Q: The target is a SnoaL-like domain-containing protein from Dietzia: MKFEMPGNCGNSPRMQTVAEFARAWGEADSEFFGEWFSGEPEWAVLPGEASTSDVMNNLRGDIEELQILDVVTHGKFGSVDGTARTKSGDRLHFAHFLVFTSAAKSGKIASIRSYLVGA

The starting binder is a nanobody: QVQLVESGGGLVQVGGSLRLSCVVSGSVSSLGLVGWYRQAPGKRREMVADIFFKDLTNYAGSVKGRFTISRDNAKKTSYLQMNNVKPEDTGVYYCRLHYGDDYWGQGTQVTVSS

The two are predicted to dock like this:
């Protein structure tokens, strides 16, 4: 997978973790999730009613390019948005909203809302 | 103390099927990331499959479509269903649990014969 981000998106430890979440999501990097999940976090995919597991299993391995646009963090919250291109050439826009267990940089990911919009 | 015990290995004919089990014992609240790895003689240990967040799964390209990983959290058990096995599937299969630290089983031998 080709991965790009602006140089200012990783300026703090929390921003680096949030950017790495997007990369790990795009690459299906289970090691990142094993390290950073707080047990079994809540993870919702929006819009739609399909289960998160079904959506993510169908999407995983299909992303060929991923570009981060922005990363924002505050306390135990983080958000990352960008675009991805699938192997079939379809583009999607994503935003992930993350809540960590604490404001400390050692905090784990407790919940995720992933917004996936086709183009 | 966390312990992983693999079982279900053995001799299997090419094209046959085998099911491996990994039972986790000890003080863990969830299975987190569970994986199966294999090592053939003279080769590096390689990932075969893993499962995380309920039922999100990854497979090595060489086993995709033939092997299926699953788990039963109530029994603290992971399974690797091996179908249509090939000679290159021969090796020692290890269960891995990643939950803060890495935990490994002692391995179970799978031998694919013609």
């Amino acid at each position: 997978m080709k991965f790009e981000m602006p140089g200012n998106c990783g300026n703090s430890p929390r921003m680096q973790t949030v950017a790495e979440f997007a990369r790990a999501w795009g690459e299906a990097d289970s090691e990142f999730f094993g390290e950073w999940f707080s047990g079994e976090p809540e993870w919702a995919v929006l819009p739609g009613e399909a289960s998160t597991s079904d959506v993510m299993n169908n999407l995983r391995g299909d992303i060929e390019e991923l570009q981060i646009l922005d990363v924002v963090t505050h306390g135990k919250f983080g958000s990352v948005d960008g675009t991805a291109r699938t192997k079939s050439g379809d583009r999607l826009h994503f935003a992930h909203f993350l809540v960590f267990t604490s404001a400390a940089k050692s905090g784990k990911i407790a919940s995720i809302r992933s917004y996936l919009v086709g183009a | 103390q966390v312990q992983l015990v693999e079982s279900g290995g053995g001799l299997v004919q090419v094209g046959g099927s085998l099911r491996l089990s990994c039972v986790v014992s000890g003080s863990v609240s969830s299975l987190g990331l569970v994986g199966w790895y294999r090592q053939a003689p003279g080769k590096r240990r390689e990932m075969v499959a893993d499962i995380f967040f309920k039922d999100l799964t990854n497979y090595a390209g060489s086993v995709k479509g033939r092997f299926t990983i699953s788990r039963d959290n109530a029994k603290k058990t992971s399974y690797l269903q091996m179908n249509n096995v090939k000679p290159e599937d021969t090796g020692v299969y290890y269960c891995r649990l990643h939950y803060g630290d890495d935990y490994w089983g002692q391995g179970t031998q799978v031998t694919v014969s013609s």

Where do they meet?

A: The target's site includes helical residues from Ser30 to Glu35 and Thr52 to Asn57, strand residue Trp43, and loop residues such as Phe37, Glu40, Pro41 and Arg60. The nanobody, numbered sequentially along its chain, makes most of its contacts through CDR2. All structures and outcomes here come from computation, with no experiment behind them.

Q: The first step is L33M+F52P+D55S. What does it do?

A: Binder Leu33 and Phe52 rest against target Ser30, Phe52 also meets target Phe33, and binder Asp55 has a backbone hydrogen bond to target Asn57. Computed binding goes down sharply, and no reliable pose remains. Proline may distort CDR2 while removing an aromatic contact, though the mutations aren't separated.

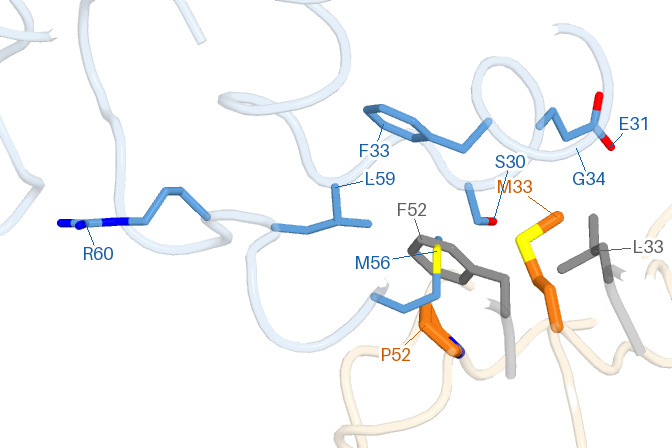
L33M and F52P near target Ser30 and Phe33, with old side chains gray, new ones orange and target residues blue. The close-ups each come from a single predicted structure, whose polar contacts are dashed; the discussion ignores those that don't recur across predictions.

Q: What about L33F+K54R?

A: Binder Leu33 touches target Ser30, while Lys54 only grazes target Glu40 and Ser53. The pair is predicted to weaken binding greatly. The binder has no dependable placement, perhaps because phenylalanine is too bulky at this CDR1 position.

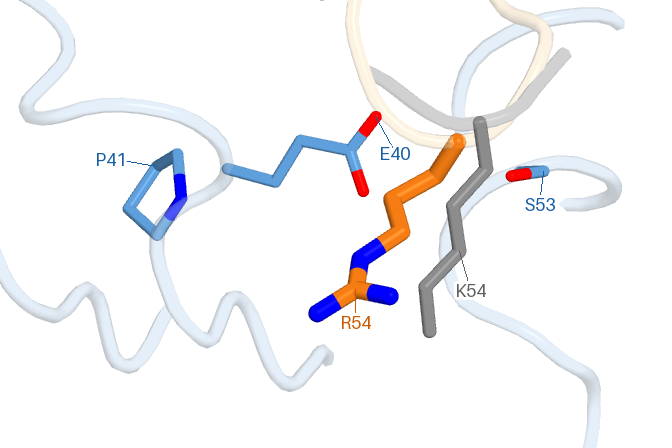
K54R, overlaid on the baseline pose, near target Glu40 and Ser53.

Q: And F53W+T57I?

A: Binder Phe53 sits against target Phe37, Pro41, Trp43 and Thr52, and Thr57 bonds through its backbone to target Asn57. This step is predicted to boost binding and becomes the baseline. Trp53 keeps those neighbors, reaches target Glu40 and hydrogen-bonds to the backbone of Pro41, while Ile57 retains its backbone bond. Tryptophan plausibly suits this largely hydrophobic patch because it offers a broader ring and an NH donor that phenylalanine lacks.

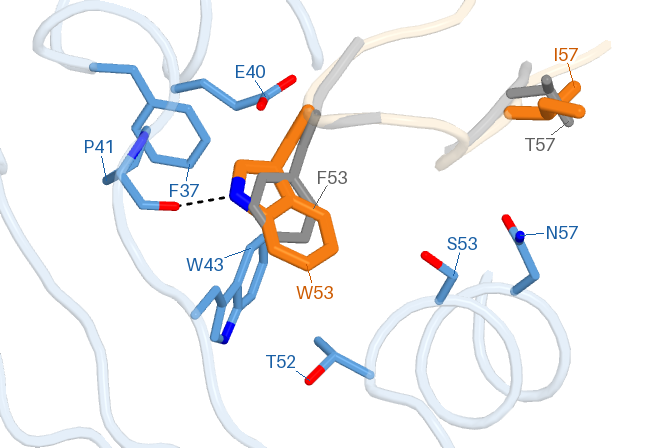
F53W and T57I with target Phe37, Pro41, Trp43 and Asn57.

Q: How does S30F+L56W fare?

A: The binder's own Ser30 has no lasting contact, but its Leu56 nestles against target Trp43, Ser53 and Met56. The variant is far less likely to bind, by the model, and has no trustworthy pose. Tryptophan may overfill a space that fits leucine.

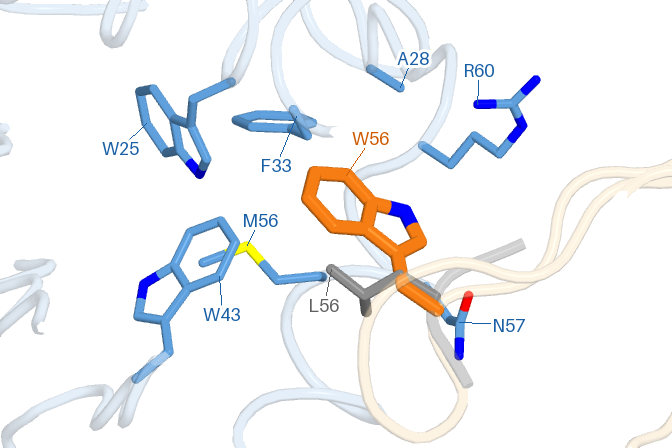
L56W among target Phe33, Trp43 and Met56.

Q: What happens with W53F alone?

A: Binder Trp53 covers the patch around target Phe37 and bonds to the Pro41 backbone. Reverting it is expected to reduce affinity severely, leaving no clear pose. That points to tryptophan as the source of the earlier gain. This variant differs from the start only by Ile57, which hints that isoleucine is no help.

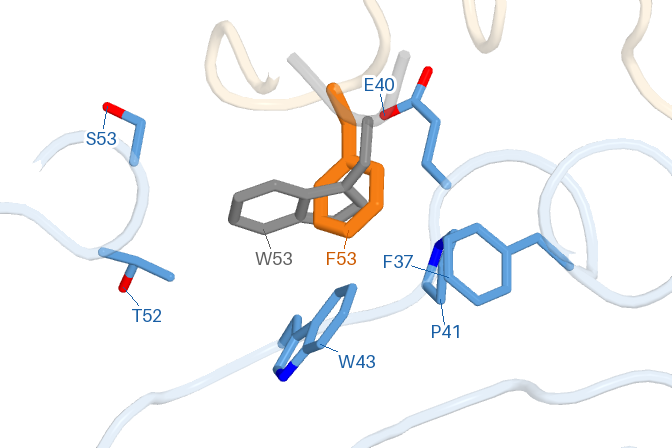
W53F beside target Phe37, Pro41 and Trp43.

Q: What does S30F+L56W+H98L give?

A: Binder Ser30 is free of steady contacts, Leu56 lies by target Trp43 and Met56, and His98 in CDR3 touches target Gly34 and bonds to its backbone. Computed binding falls steeply. No convincing complex forms, as with S30F+L56W, so this says little about H98L.

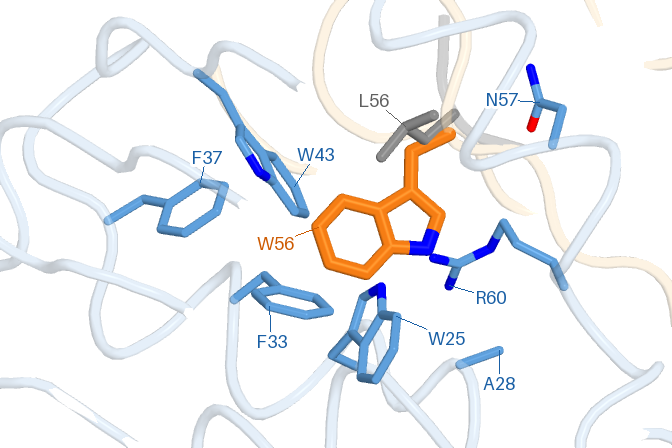
L56W, overlaid on the baseline pose, near target Phe33, Phe37 and Trp43.

Q: And F52E+N58K+H98N?

A: Binder Phe52 contacts target Ser30, Phe33 and Arg60. Asn58 hydrogen-bonds to target Arg60 and the Ala28 backbone, and His98 to target Gly34. Together the mutations are predicted to diminish binding greatly. The pose is uncertain, but glutamate may put charge where a ring belongs, and lysine may repel Arg60.

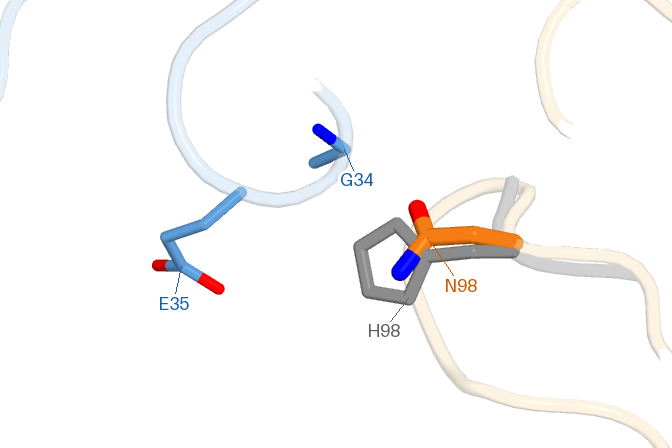
H98N, overlaid on the baseline pose, beside target Gly34 and Glu35.

Q: What comes of D55T+N58R+R96I?

A: Binder Asp55 bonds to target Ser53 and Asn57, Asn58 bonds to target Ala28 and Arg60, and Arg96 forms a salt bridge with target Glu31. Expected affinity is much reduced, with no settled pose. Losing the charge pair and bringing another arginine near Arg60 could both contribute.

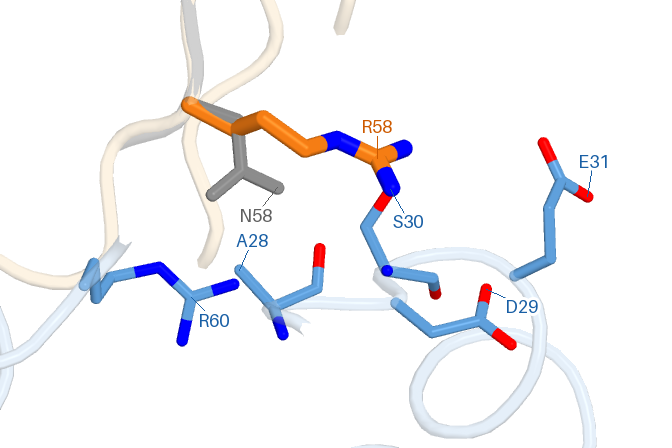
N58R, overlaid on the baseline pose, near target Ala28 and Arg60.

Q: How about W53R+L56Q+R96K?

A: Binder Trp53 and Leu56 both lean on target Trp43, and Arg96 pairs with target Glu31. The model makes binding far less likely and cannot place the nanobody reliably. Lysine keeps the positive charge, so suspicion falls more on the polar replacements facing the hydrophobic patch.

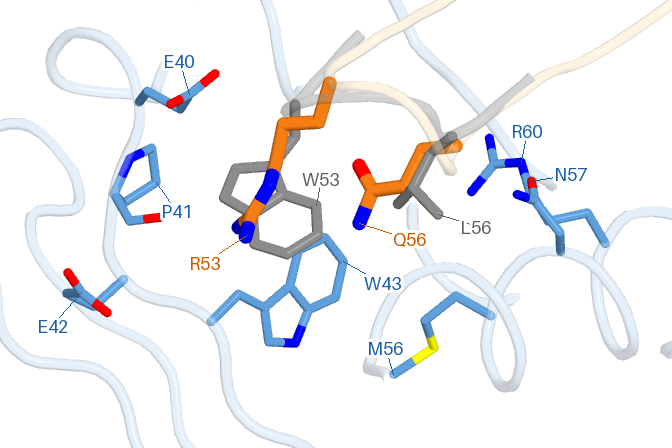
W53R and L56Q, overlaid on the baseline pose, near target Pro41, Trp43 and Met56.

Q: What about G32V+I57T+Y99S?

A: Binder Gly32 and Tyr99 have no consistent contacts, and Ile57 has its backbone bond to target Asn57. Computed binding goes up greatly, making this the baseline. Val32 now rests on target Gly34, which Ser99 just brushes, and Thr57 makes backbone bonds to target Asn57 and Arg60. Elsewhere, binder Asn73 gains a hydrogen bond to target Glu40, and Asn58 swaps target Ala28 for Ser30. Valine may cover helix surface left exposed by Gly34's lack of a side chain, but no single mutation can be credited.

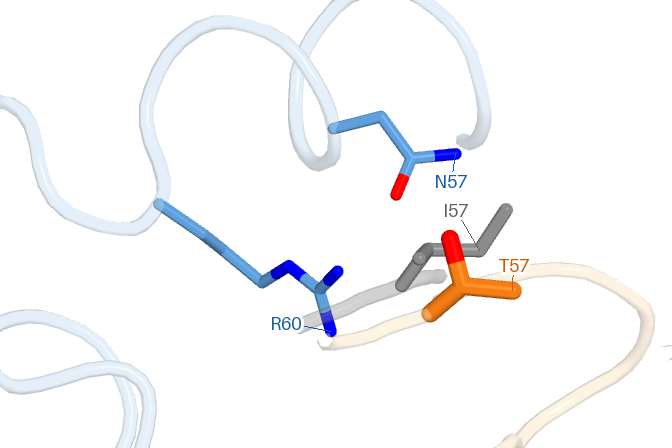
I57T beside target Asn57 and Arg60.

Q: From there, what does W53Y+R96S+S99Q do?

A: Binder Trp53 bonds to target Pro41, Arg96 pairs with target Glu31, and Ser99 skims target Gly34. Binding is predicted to weaken drastically, and no credible pose emerges. Serine cannot keep the salt bridge, and tyrosine may not reproduce tryptophan's hydrogen-bond geometry.

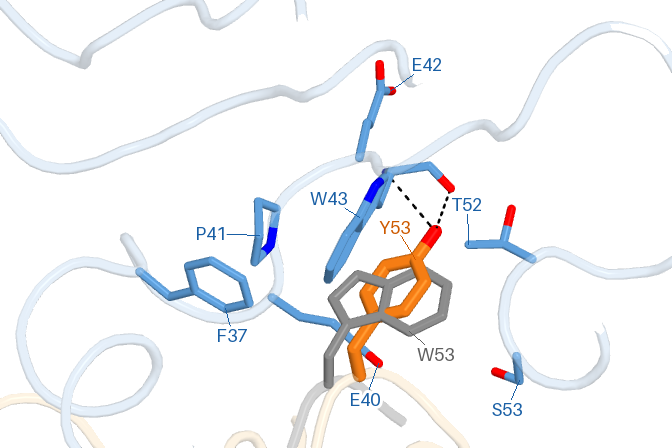
W53Y near target Phe37, Pro41 and Trp43.

Q: And L33V by itself?

A: Binder Leu33 lies against target Ser30 and Gly34. The mutation is expected to enhance affinity and joins the baseline. Val33 keeps both contacts and adds target Phe33. Binder His98 now reaches target Glu31, and Asn58 switches from target Ser30 back to the Ala28 backbone. A shorter side chain probably lets the binder settle closer to this helix, consistent with the poor predictions for variants carrying methionine or phenylalanine here.

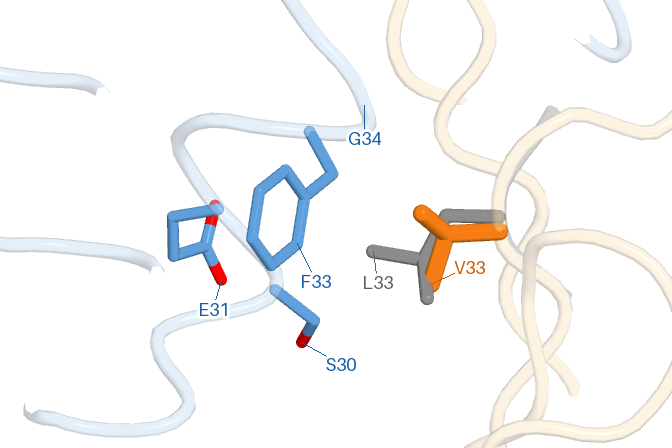
L33V beside target Ser30, Phe33 and Gly34.

Q: What follows from W53L+D55N+L56H?

A: Binder Trp53 and Leu56 cover the patch around target Trp43, while Asp55 bonds to target Ser53 and Asn57. Computed binding goes down, and the pose shifts. Leu53 touches only target Phe33 and Phe37, Asn55 has no steady partner, and His56 moves to target Ala28, Leu59 and Arg60. Binder Thr57 also loses its bond to target Asn57, suggesting that the replaced residues hold CDR2 in position.

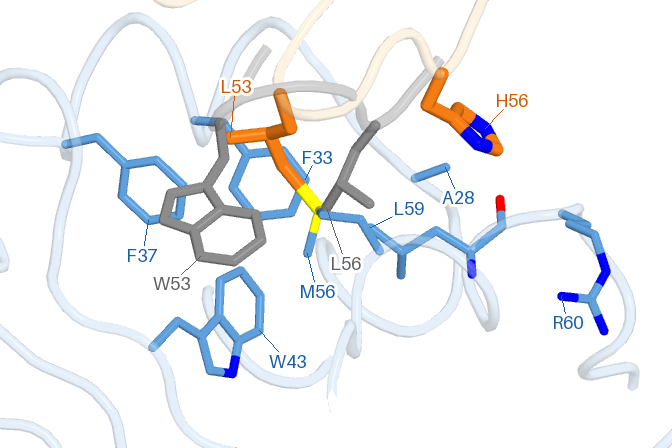
W53L and L56H with target Ala28, Phe33, Phe37 and Arg60.

Q: How does S30F+H98L turn out?

A: Binder Ser30 scarcely reaches target Gly39. His98 now hydrogen-bonds to target Glu31 and also contacts Gly34 and Glu35. This step is predicted to diminish binding. Phe30 gains contact with target Gly39 and Glu40, but Leu98 meets only target Ser30 and Glu31, without the hydrogen bond. That loss may outweigh the added packing.

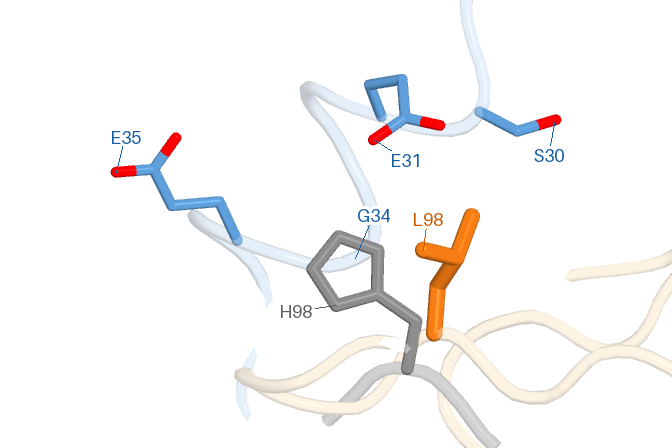
H98L near target Ser30, Glu31, Gly34 and Glu35.

Q: What about S30P+K54T+S99A?

A: Binder Ser30 and Ser99 lightly touch target Gly39 and Gly34 respectively, while Lys54 lies along target Glu40 and makes a backbone bond to it. Expected affinity drops a long way, and the pose becomes unreliable. Proline or the branched threonine might reshape their loops, but the contacts don't settle the cause.

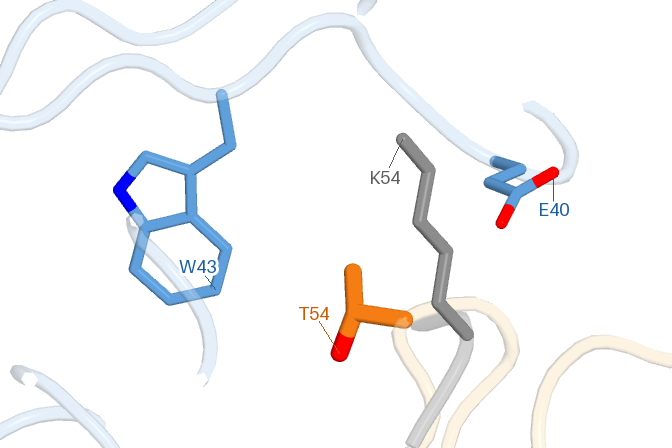
K54T, overlaid on the baseline pose, near target Glu40 and Trp43.

Q: And H98L alone?

A: Binder His98 bonds to target Glu31 and lies against Gly34 and Glu35. With leucine, the design is less likely to bind, by the model. Leu98 touches only Glu31, and a new backbone bond from binder Thr57 to target Arg60 apparently fails to compensate. This acidic stretch seems to prefer a hydrogen-bonding ring to plain hydrocarbon.

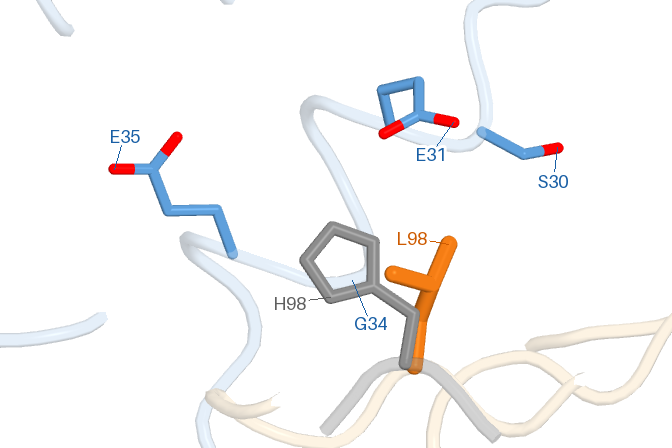
H98L beside target Glu31, Gly34 and Glu35.

Q: What does W53F+H98G+S99N do?

A: Binder Trp53 bonds to target Pro41, His98 bonds to target Glu31, and Ser99 grazes target Gly34. The combination is expected to reduce affinity. Phe53 contacts target Trp43, Thr52, Ser53 and Met56, leaving Phe37 and Pro41. Gly98 hardly meets the target, and binder Asp55 loses its bonds. Gains such as a backbone bond between Asn99 and target Gly34 seem too small to replace what the two rings provide.

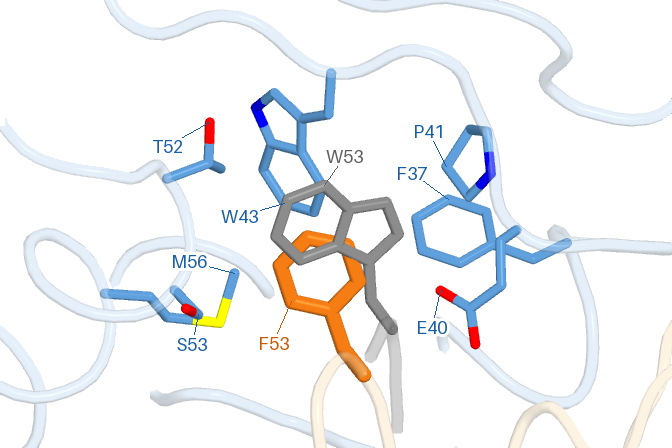
W53F among target Phe37, Pro41, Trp43 and Met56.

Q: Which design is best overall?

A: It carries G32V+L33V+F53W+Y99S, with Thr57 restored. Its interface is modelled with confidence, and its predicted binding is far stronger than the starting design's.

Its sequence is: QVQLVESGGGLVQVGGSLRLSCVVSGSVSSLVVVGWYRQAPGKRREMVADIFWKDLTNYAGSVKGRFTISRDNAKKTSYLQMNNVKPEDTGVYYCRLHSGDDYWGQGTQVTVSS

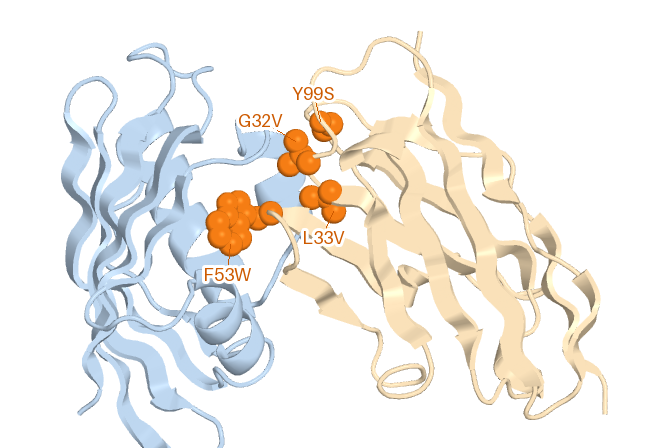
The whole final complex, with the target pale blue, the binder pale orange and side chains that differ from the start as orange spheres.

Q: So what does this target want from a binder?

A: The predictions favor a hydrophobic core in CDR2. Binder Trp53 spans target Phe37, Pro41 and Trp43 and adds a hydrogen bond, Leu56 fits beside target Trp43 and Met56, and Phe52 lies against target Ser30, Phe33 and Arg60. In CDR1 they favor compact valines facing the helix around target Gly34, with direct support at position 33 and only shared evidence at 32, as for the small Ser99 in CDR3.

Around that core, they favor matched polar partners: binder Arg96 and His98 for target Glu31, Asp50 for target Ser30, Asp55 for target Ser53, and Asn58 for target Ala28 and Arg60. Binder Lys54 and Thr57 add backbone bonds.

The clearest things to avoid are phenylalanine in place of Trp53 and leucine in place of His98. Less certainly, since those mutations come in groups, the predictions also disfavor bulk at binder positions 33 and 56, proline or charge in the core, positive charge at 58, and loss of the Arg96 salt bridge.